The surface this binder covers, on a rhodanese domain-containing protein from Taibaiella, is mostly loops. A stretch rich in cysteine, proline and glycine is flanked by charged and polar side chains, and the 84-residue minibinder lays two helices across it. All structures and binding effects here are computational predictions, with no experiment behind them.

Target sequence: MRILRNTGCYLLLLLLTTGIQATAQSAKGTGKWKAEQLISPEILAARIQSGEAANMLILNTGPVEDIPGAVHIGEVEKSANVKKLARFLDDQPRDKEIVIYCGCCPLSGCPNIEPAYKKLAQMKFTNFKILNMPQDLQEDWIDKGYPMPAKK

Starting binder sequence: DPYDEYLEELYYTLKTMYNDLRYHYFKKYQYYEDLAEYGGGDKEYYEEMADIYENIYDFYKELMFYYQQLLHEVRAEMAAKAAQ

The two are predicted to dock like this:
């Protein structure tokens, strides 16, 4: 595809930013995660290292490796794994502290979070967050030196 | 190393581009999956459309992972050189 050729198009976008801000707010409602829905890797890593994560449920809803103590659900981009998640969650207290993570891809465009998040909300869970790995597990967890399971 | 920096930028751009395409077609897949489950219309048609978009989505998913792996490798090499 040919690019839209004109510097005038870019200048128009800049000049119309106030109006576009209103439309950008509408677009934010299509899957952008708010800060209150997120938990930082540093905080979760600290809780794992101190043993405080034993009271929480960490769910791997993506295709990447398990972090310590995680339950491996698998890629919830597939409906079969959403059903697997639901079966696992059915016996859990609805106030259980839960963290879900994908780690496969940029969080802003990860198809392995929204289906799990919606399922948790649908099942009336009240205490769940997304692990904030903006790029992927390698860059935002492993390369930061955060804990990984020991090799057997 | 200017060649490593060039490759890093290239692979990051391609990873990001293919992930945006992956996500776009995942949303189309989701739309038709929801219609197949809850829609009052032609369920067989909605399932067929969902299958088509899933195939397109899976194609871009493989490309995104391919360039993500290349990006991780070049960054690891750059980090190793910087530690010398």
């Amino acid at each position: 595809m040919r690019i839209l050729r004109n510097t005038g198009c870019y200048l128009l976008l800049l000049l119309l930013t106030t109006g576009i801000q209103a439309t950008a707010q509408s677009a934010k409602g299509t899957g952008k995660w708010k800060a209150e829905q997120l938990i930082s890797p540093e905080i979760l890593a600290a809780r794992i290292q101190s043993g405080e994560a034993a009271n929480m449920l960490i769910l791997n809803t993506g295709p990447v490796e398990d972090i310590p103590g995680a339950v491996h659900i698998g890629e919830v981009e597939k409906s079969a794994n959403v059903k697997k998640l639901a079966r696992f969650l059915d016996d859990q207290p609805r106030d259980k502290e839960i963290v879900i993570y994908c780690g496969c891809c940029p969080l802003s465009g990860c198809p392995n979070i929204e289906p799990a998040y919606k399922k948790l909300a649908q099942m009336k869970f009240t205490n769940f967050k997304i692990l904030n790995m903006p790029q992927d597990l390698q860059e935002d967890w492993i390369d930061k030196g955060y804990p990984m399971p020991a090799k057997k | 190393d200017p060649y490593d920096e060039y490759l890093e930028e290239l692979y990051y751009t391609l990873k990001t581009m293919y992930n945006d395409l992956r996500y776009h077609y995942f949303k189309k897949y989701q739309y038709y999956e929801d219609l197949a489950e809850y829609g009052g219309g032609d369920k067989e048609y909605y399932e067929e459309m969902a299958d088509i978009y899933e195939n397109i989505y899976d194609f871009y998913k493989e490309l995104m992972f391919y360039y993500q792996q290349l990006l991780h490798e070049v960054r690891a090499e750059m980090a190793a050189k910087a530690a010398q």

Each mutant is compared with the parent sequence, meaning the best binder up to that point.

What does H72N do, given that His72 in the binder's second helix hydrogen-bonds to the target's Asp136 and rests against Gln138? It is predicted to weaken binding severely, and no reliable bound arrangement emerges. Asparagine can also form hydrogen bonds, but it may lack the reach and ring surface needed here.

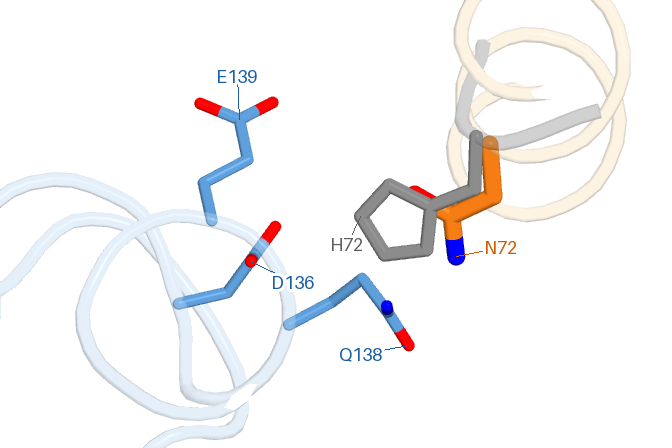
H72N is laid onto the parent's pose near Asp136, Gln138 and Glu139, with the old side chain gray, the new one orange and target residues blue. Dashes in these pictures mark polar contacts in a single prediction; only those that persist from model to model count as bonds in the text.

How does L71I fare next door, where the binder's Leu71 only grazes the target's Glu139? The prediction is essentially unchanged, and the parent sequence stays. Ile71 makes no lasting contact. Binder Tyr12 now meets Glu139 and Lys15 bonds to the backbone of target Gln135, while Arg75 loses its salt bridge to Glu139, so gains and losses may cancel.

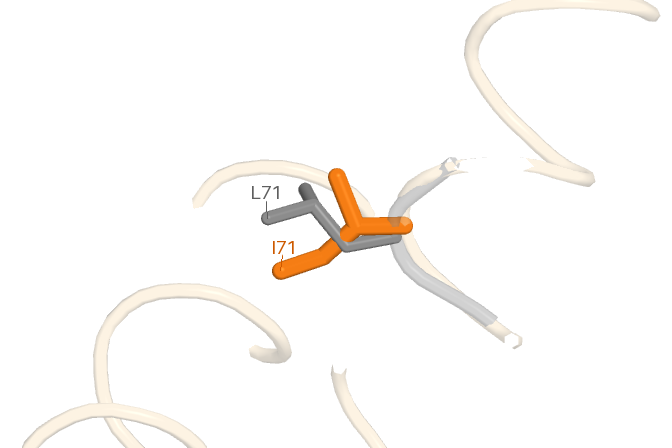
L71I is shown with the old binder laid onto the new pose and no target residue close enough to draw.

What follows from E54I, which replaces a second-helix glutamate paired with the target's Lys78? The mutant comes out far behind in the prediction, with no dependable placement on the target. A branched, greasy side chain may be a poor neighbor for lysine, though the lost salt bridge need not explain so large a drop.

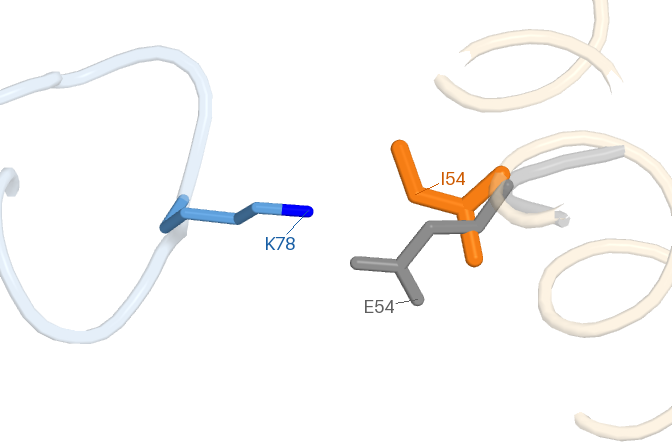
E54I is laid onto the parent's pose beside target Lys78.

What happens with Y23F, where Tyr23 in the binder's first helix lies against the target's Gly109 and Cys110? Predicted binding holds level, so tyrosine stays. Phe23 keeps that packing and adds target Pro111, while binder Tyr57 loses a hydrogen bond to target Glu77. The ring seems sufficient in this setting.

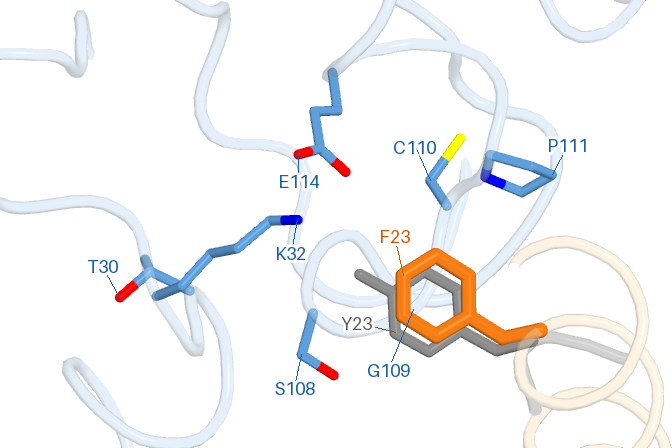
Y23F is shown with target residues including Gly109, Cys110, Pro111 and Glu114.

One turn earlier, the binder's Asn19 touches the target's Pro106 and hydrogen-bonds to the Gly109 backbone; what does N19H bring? It is predicted to strengthen binding and becomes the parent sequence. The binder shifts, and His19 sits against target Cys105 and Pro106 while bonding to the backbone of Pro106 and Ser108. Its polar ring probably suits a loop that offers both nonpolar surface and exposed backbone.

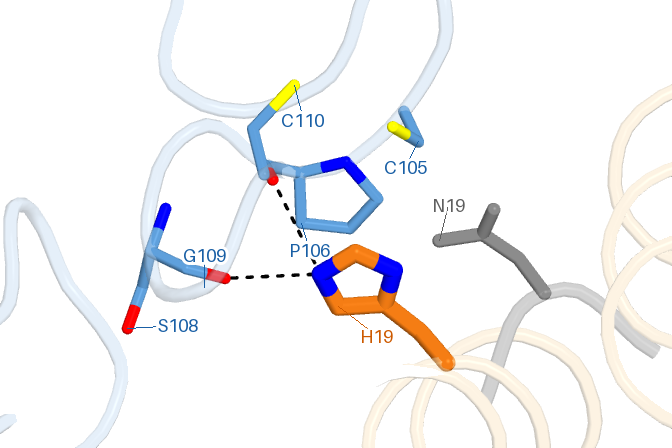
N19H is shown beside target Cys105, Pro106, Ser108, Gly109 and Cys110.

The binder's Tyr23 now contacts the target's Gly109 and Glu114, hydrogen-bonding to the latter, so how does Y23L compare? It falls far behind in the prediction, and the model finds no convincing complex. Leucine is hydrophobic but lacks the broad, flat face that probably fits over glycine.

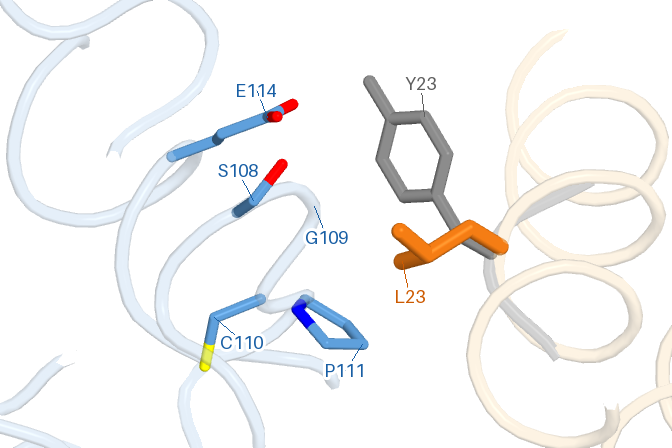
Y23L is laid onto the parent's pose near target Gly109, Pro111 and Glu114.

What about Y23D, at the same contact with target Gly109 and Glu114? A steep loss of binding is predicted, again without a trustworthy pose. Aspartate removes the ring and brings a negative charge toward Glu114, and either could hurt.

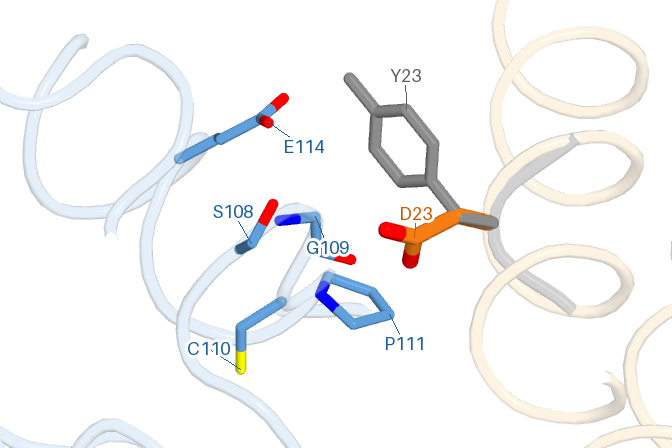
Y23D is laid onto the parent's pose near target Gly109, Pro111 and Glu114.

On the second helix, the binder's Phe65 leans on the target's Cys104; where does F65L land? It ties in the prediction and is not carried forward. Leu65 just brushes Cys104, suggesting that this contact contributes little. The salt bridge from binder Glu54 to target Lys78 also disappears without evident cost, so its loss alone is unlikely to explain E54I.

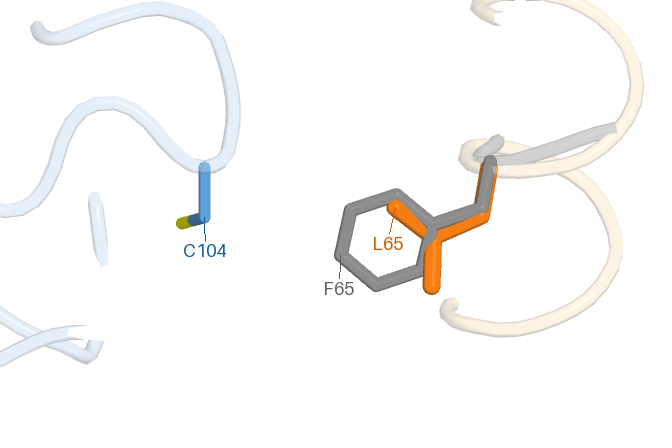
F65L is shown beside target Cys104.

How does Y23H perform, putting a different ring where tyrosine meets target Gly109 and Glu114? This change is predicted to weaken binding sharply, leaving the binder's position uncertain. Histidine is smaller and more polar than tyrosine or phenylalanine, so having a ring is apparently not enough.

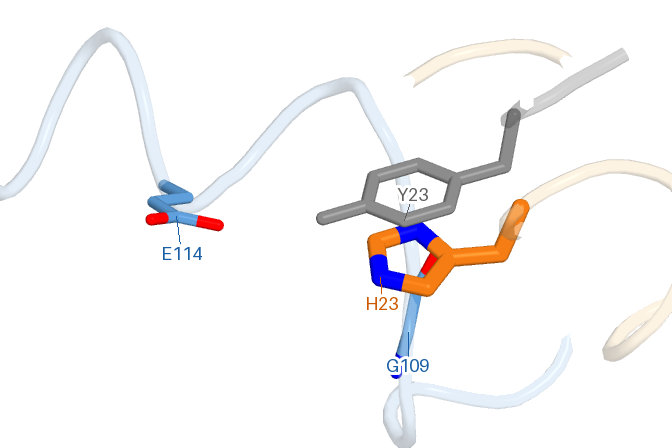
Y23H is shown with target Gly109 and Glu114.

What comes of R22Y, when the binder's first-helix Arg22 forms a salt bridge with the target's Glu77 and touches Pro111? The mutant comes out ahead in the prediction and is the new parent sequence. Tyr22 hydrogen-bonds to Glu77 and keeps the Pro111 contact. As the pose shifts, binder His19 gains packing and a backbone bond at target Gly109, and Tyr23 reaches Pro111. This snugger fit may outweigh the loss of His19's bond to target Pro106 and of binder Lys15's contacts with Pro106 and Asp136.

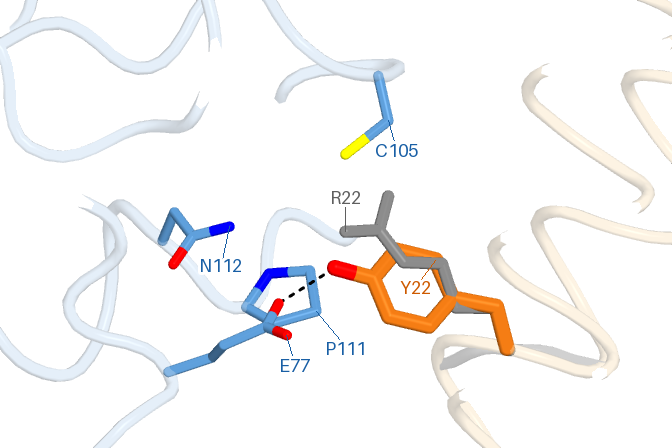
R22Y is shown with the old binder laid onto the new pose, near target Glu77, Cys105, Pro111 and Asn112.

What is the effect of D20N, where the binder's Asp20 touches the target's Ser26? The prediction hardly moves, and aspartate is kept. Asn20 has no consistent target partner, which suggests a peripheral position.

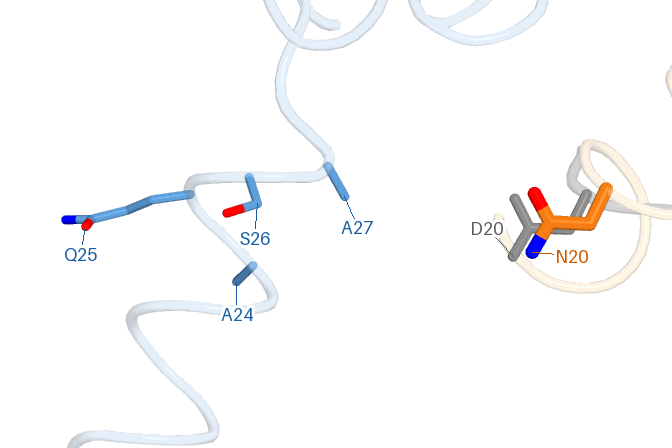
D20N is shown near target Ala24, Gln25, Ser26 and Ala27.

With the binder's Tyr23 spanning target Gly109, Pro111 and Glu114 and still bonded to the last, what does Y23E do? It is predicted to weaken binding, so the parent sequence stands. Glu23 retains only Gly109, the pose moves, and binder Gln68 loses a hydrogen bond to target Asp136. The missing ring and a charge matching that of Glu114 are both plausible causes.

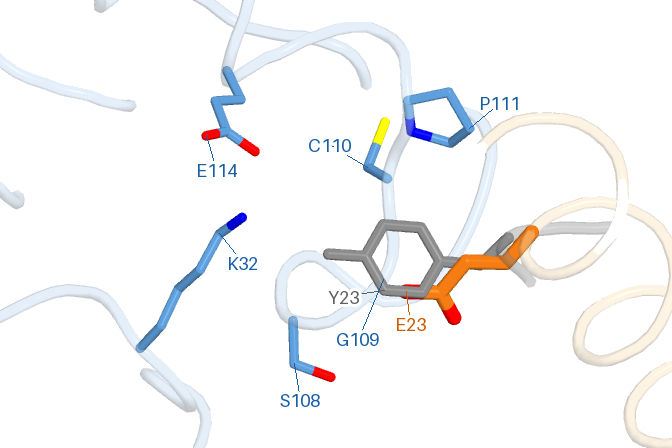
Y23E is shown with target residues including Gly109, Pro111 and Glu114.

The binder's first-helix Lys15 now hydrogen-bonds to the target's Gln135; how does K15R compare? Predicted binding strengthens, and the change is carried forward. Arg15 keeps that bond, lies against target Pro106 and forms a salt bridge with Asp136. In the shifted pose, binder His19 and Tyr57 bond to the target's Pro106 backbone and Glu77 respectively, though Gln68 loses its bond to Asp136. Arginine's long side chain and flat tip may help it cover the proline while reaching polar partners.

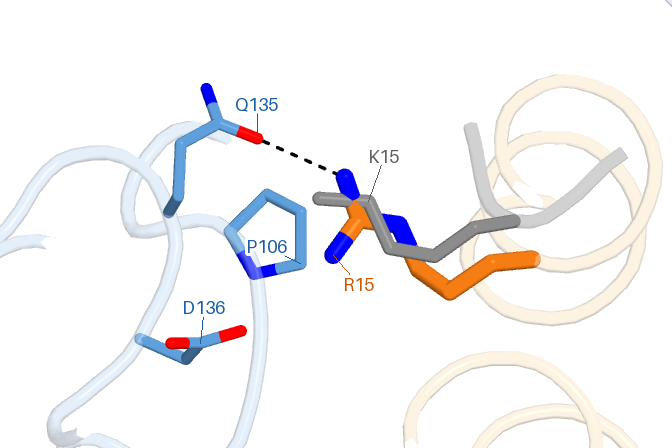
K15R is shown with target Pro106, Gln135 and Asp136.

What happens in this setting with Y22R, which replaces the tyrosine bonded to target Glu77 and resting on Pro111? The reversal comes out behind in the prediction and is dropped. Arg22 restores the Glu77 salt bridge, but the binder moves. Its His19 trades target Gly109 for the Ser108 backbone, and Arg15 loses its salt bridge to Asp136. Both directions of this swap suggest that tyrosine helps seat His19 against Gly109.

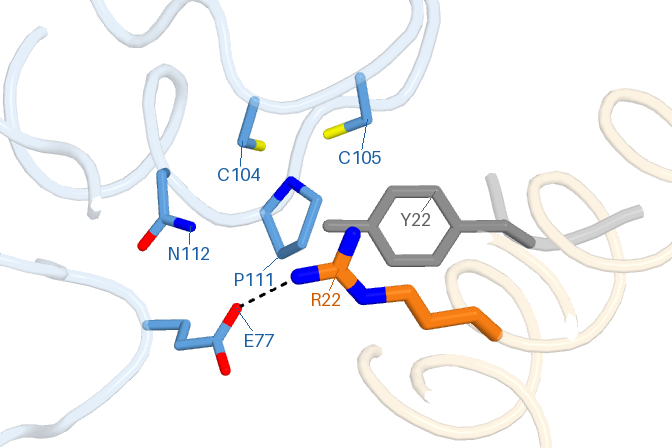
Y22R is shown with target residues including Glu77, Cys105 and Pro111.

How does M64N fare, given that Met64 in the binder's second helix nestles against the target's Cys105? Binding is predicted to weaken, so methionine stays. Short, polar Asn64 makes no stable contact, and after a shift binder Arg15 no longer packs against target Pro106, nor does His19 bond to it. Methionine probably supplies nonpolar support that steadies the loop contacts.

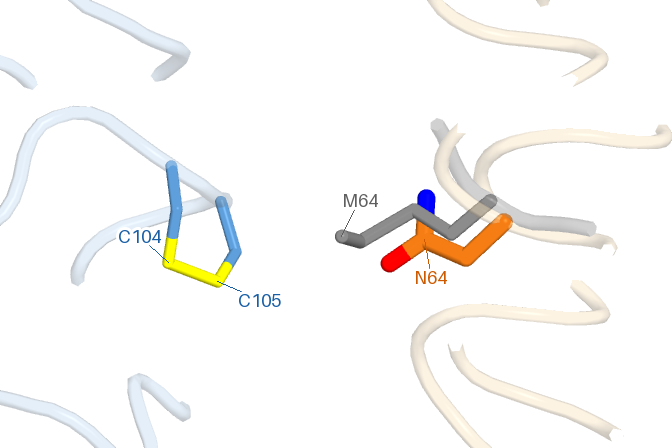
M64N is shown beside target Cys104 and Cys105.

What does R15H do to a binder residue that engages target Pro106, Gln135 and Asp136? The two come out about even in the prediction, and arginine remains. His15 keeps only Pro106, while binder Gln68 exchanges packing against Asp136 for a hydrogen bond and His19 loses its bond to Pro106. Covering the proline, which arginine and histidine do and the replaced lysine did not, may matter more than charge.

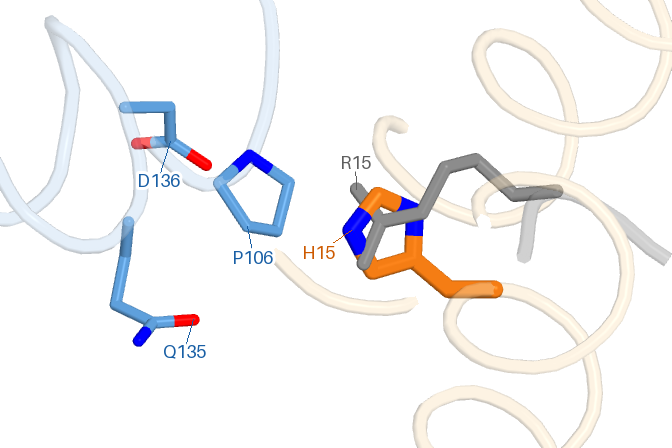
R15H is shown with target Pro106, Gln135 and Asp136.

Where does D58H lead, when the binder's second-helix Asp58 pairs with the target's Lys78 but sits near the like-charged Glu77? No real difference is predicted, and the parent sequence is retained. His58 merely skims Glu77, which binder Lys61 now presses against, while Glu54 and Tyr57 lose their bonds to Lys78. Relief from repulsion may offset the lost attraction.

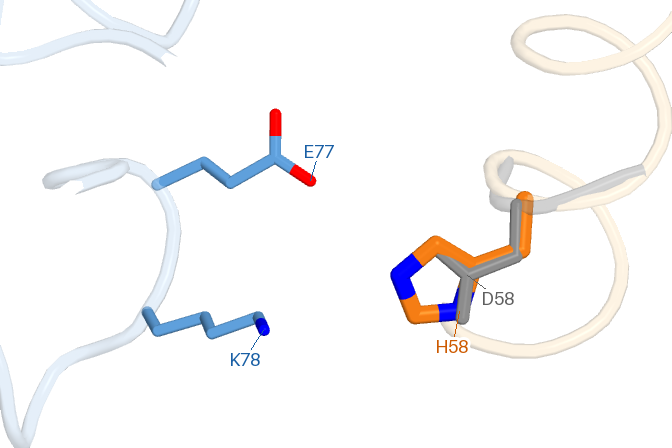
D58H is shown beside target Glu77 and Lys78.

What about Y57F, where the binder's Tyr57 lies against target Glu77 and hydrogen-bonds to both Glu77 and Lys78? Predicted binding is much the same, so the change is not adopted. The pose adjusts and Phe57 contacts both residues without hydrogen bonds, suggesting that the hydroxyl is dispensable.

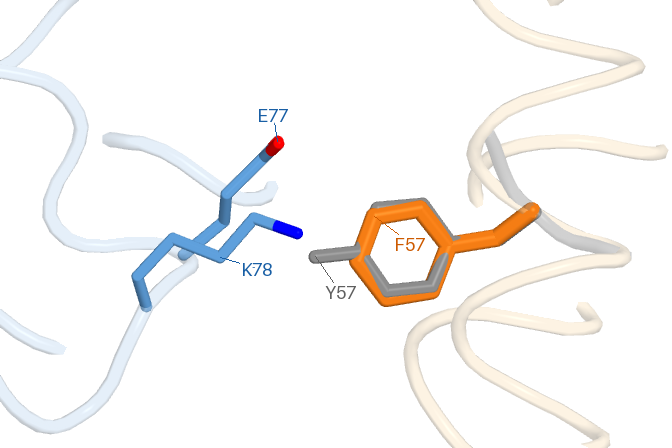
Y57F is shown with the old binder laid onto the new pose, beside target Glu77 and Lys78.

The best design overall is K15R/N19H/R22Y, which comes out far ahead of the starting binder in the prediction, with a confidently modelled interface.

Final binder sequence: DPYDEYLEELYYTLRTMYHDLYYHYFKKYQYYEDLAEYGGGDKEYYEEMADIYENIYDFYKELMFYYQQLLHEVRAEMAAKAAQ

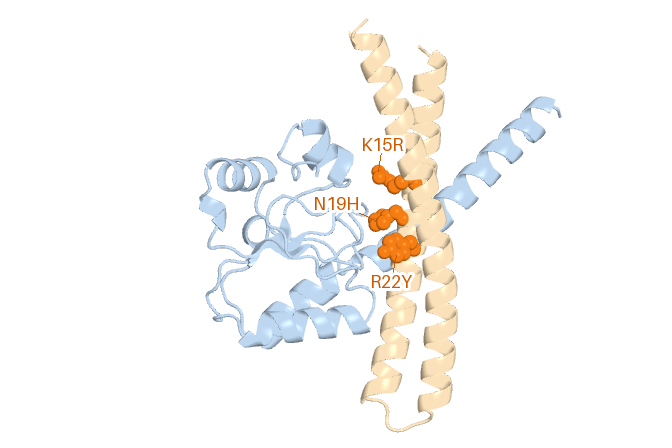
The final complex shows the target in pale blue and the binder in pale orange, with side chains that differ from the start as orange spheres.

The predictions favor a first helix that fits flat side chains against the target's loop from Cys105 to Pro111. That means arginine or histidine at binder position 15 over Pro106, histidine at 19 for packing and backbone hydrogen bonds, and tyrosine at 22 between Glu77 and Pro111. Position 23 needs a large aromatic ring over Gly109: tyrosine serves, as did phenylalanine in the starting binder.

On the second helix, the predictions favor keeping nonpolar Met64 against target Cys105, His72 by Asp136 and Gln138, and Glu54 near Lys78, although only one alternative was tried at each. Binder positions 20, 57, 58, 65 and 71 tolerate the changes tested. The choices to avoid are leucine, histidine or an acid at 23, asparagine at 64 or 72, isoleucine at 54, and giving up Tyr22 for arginine's salt bridge.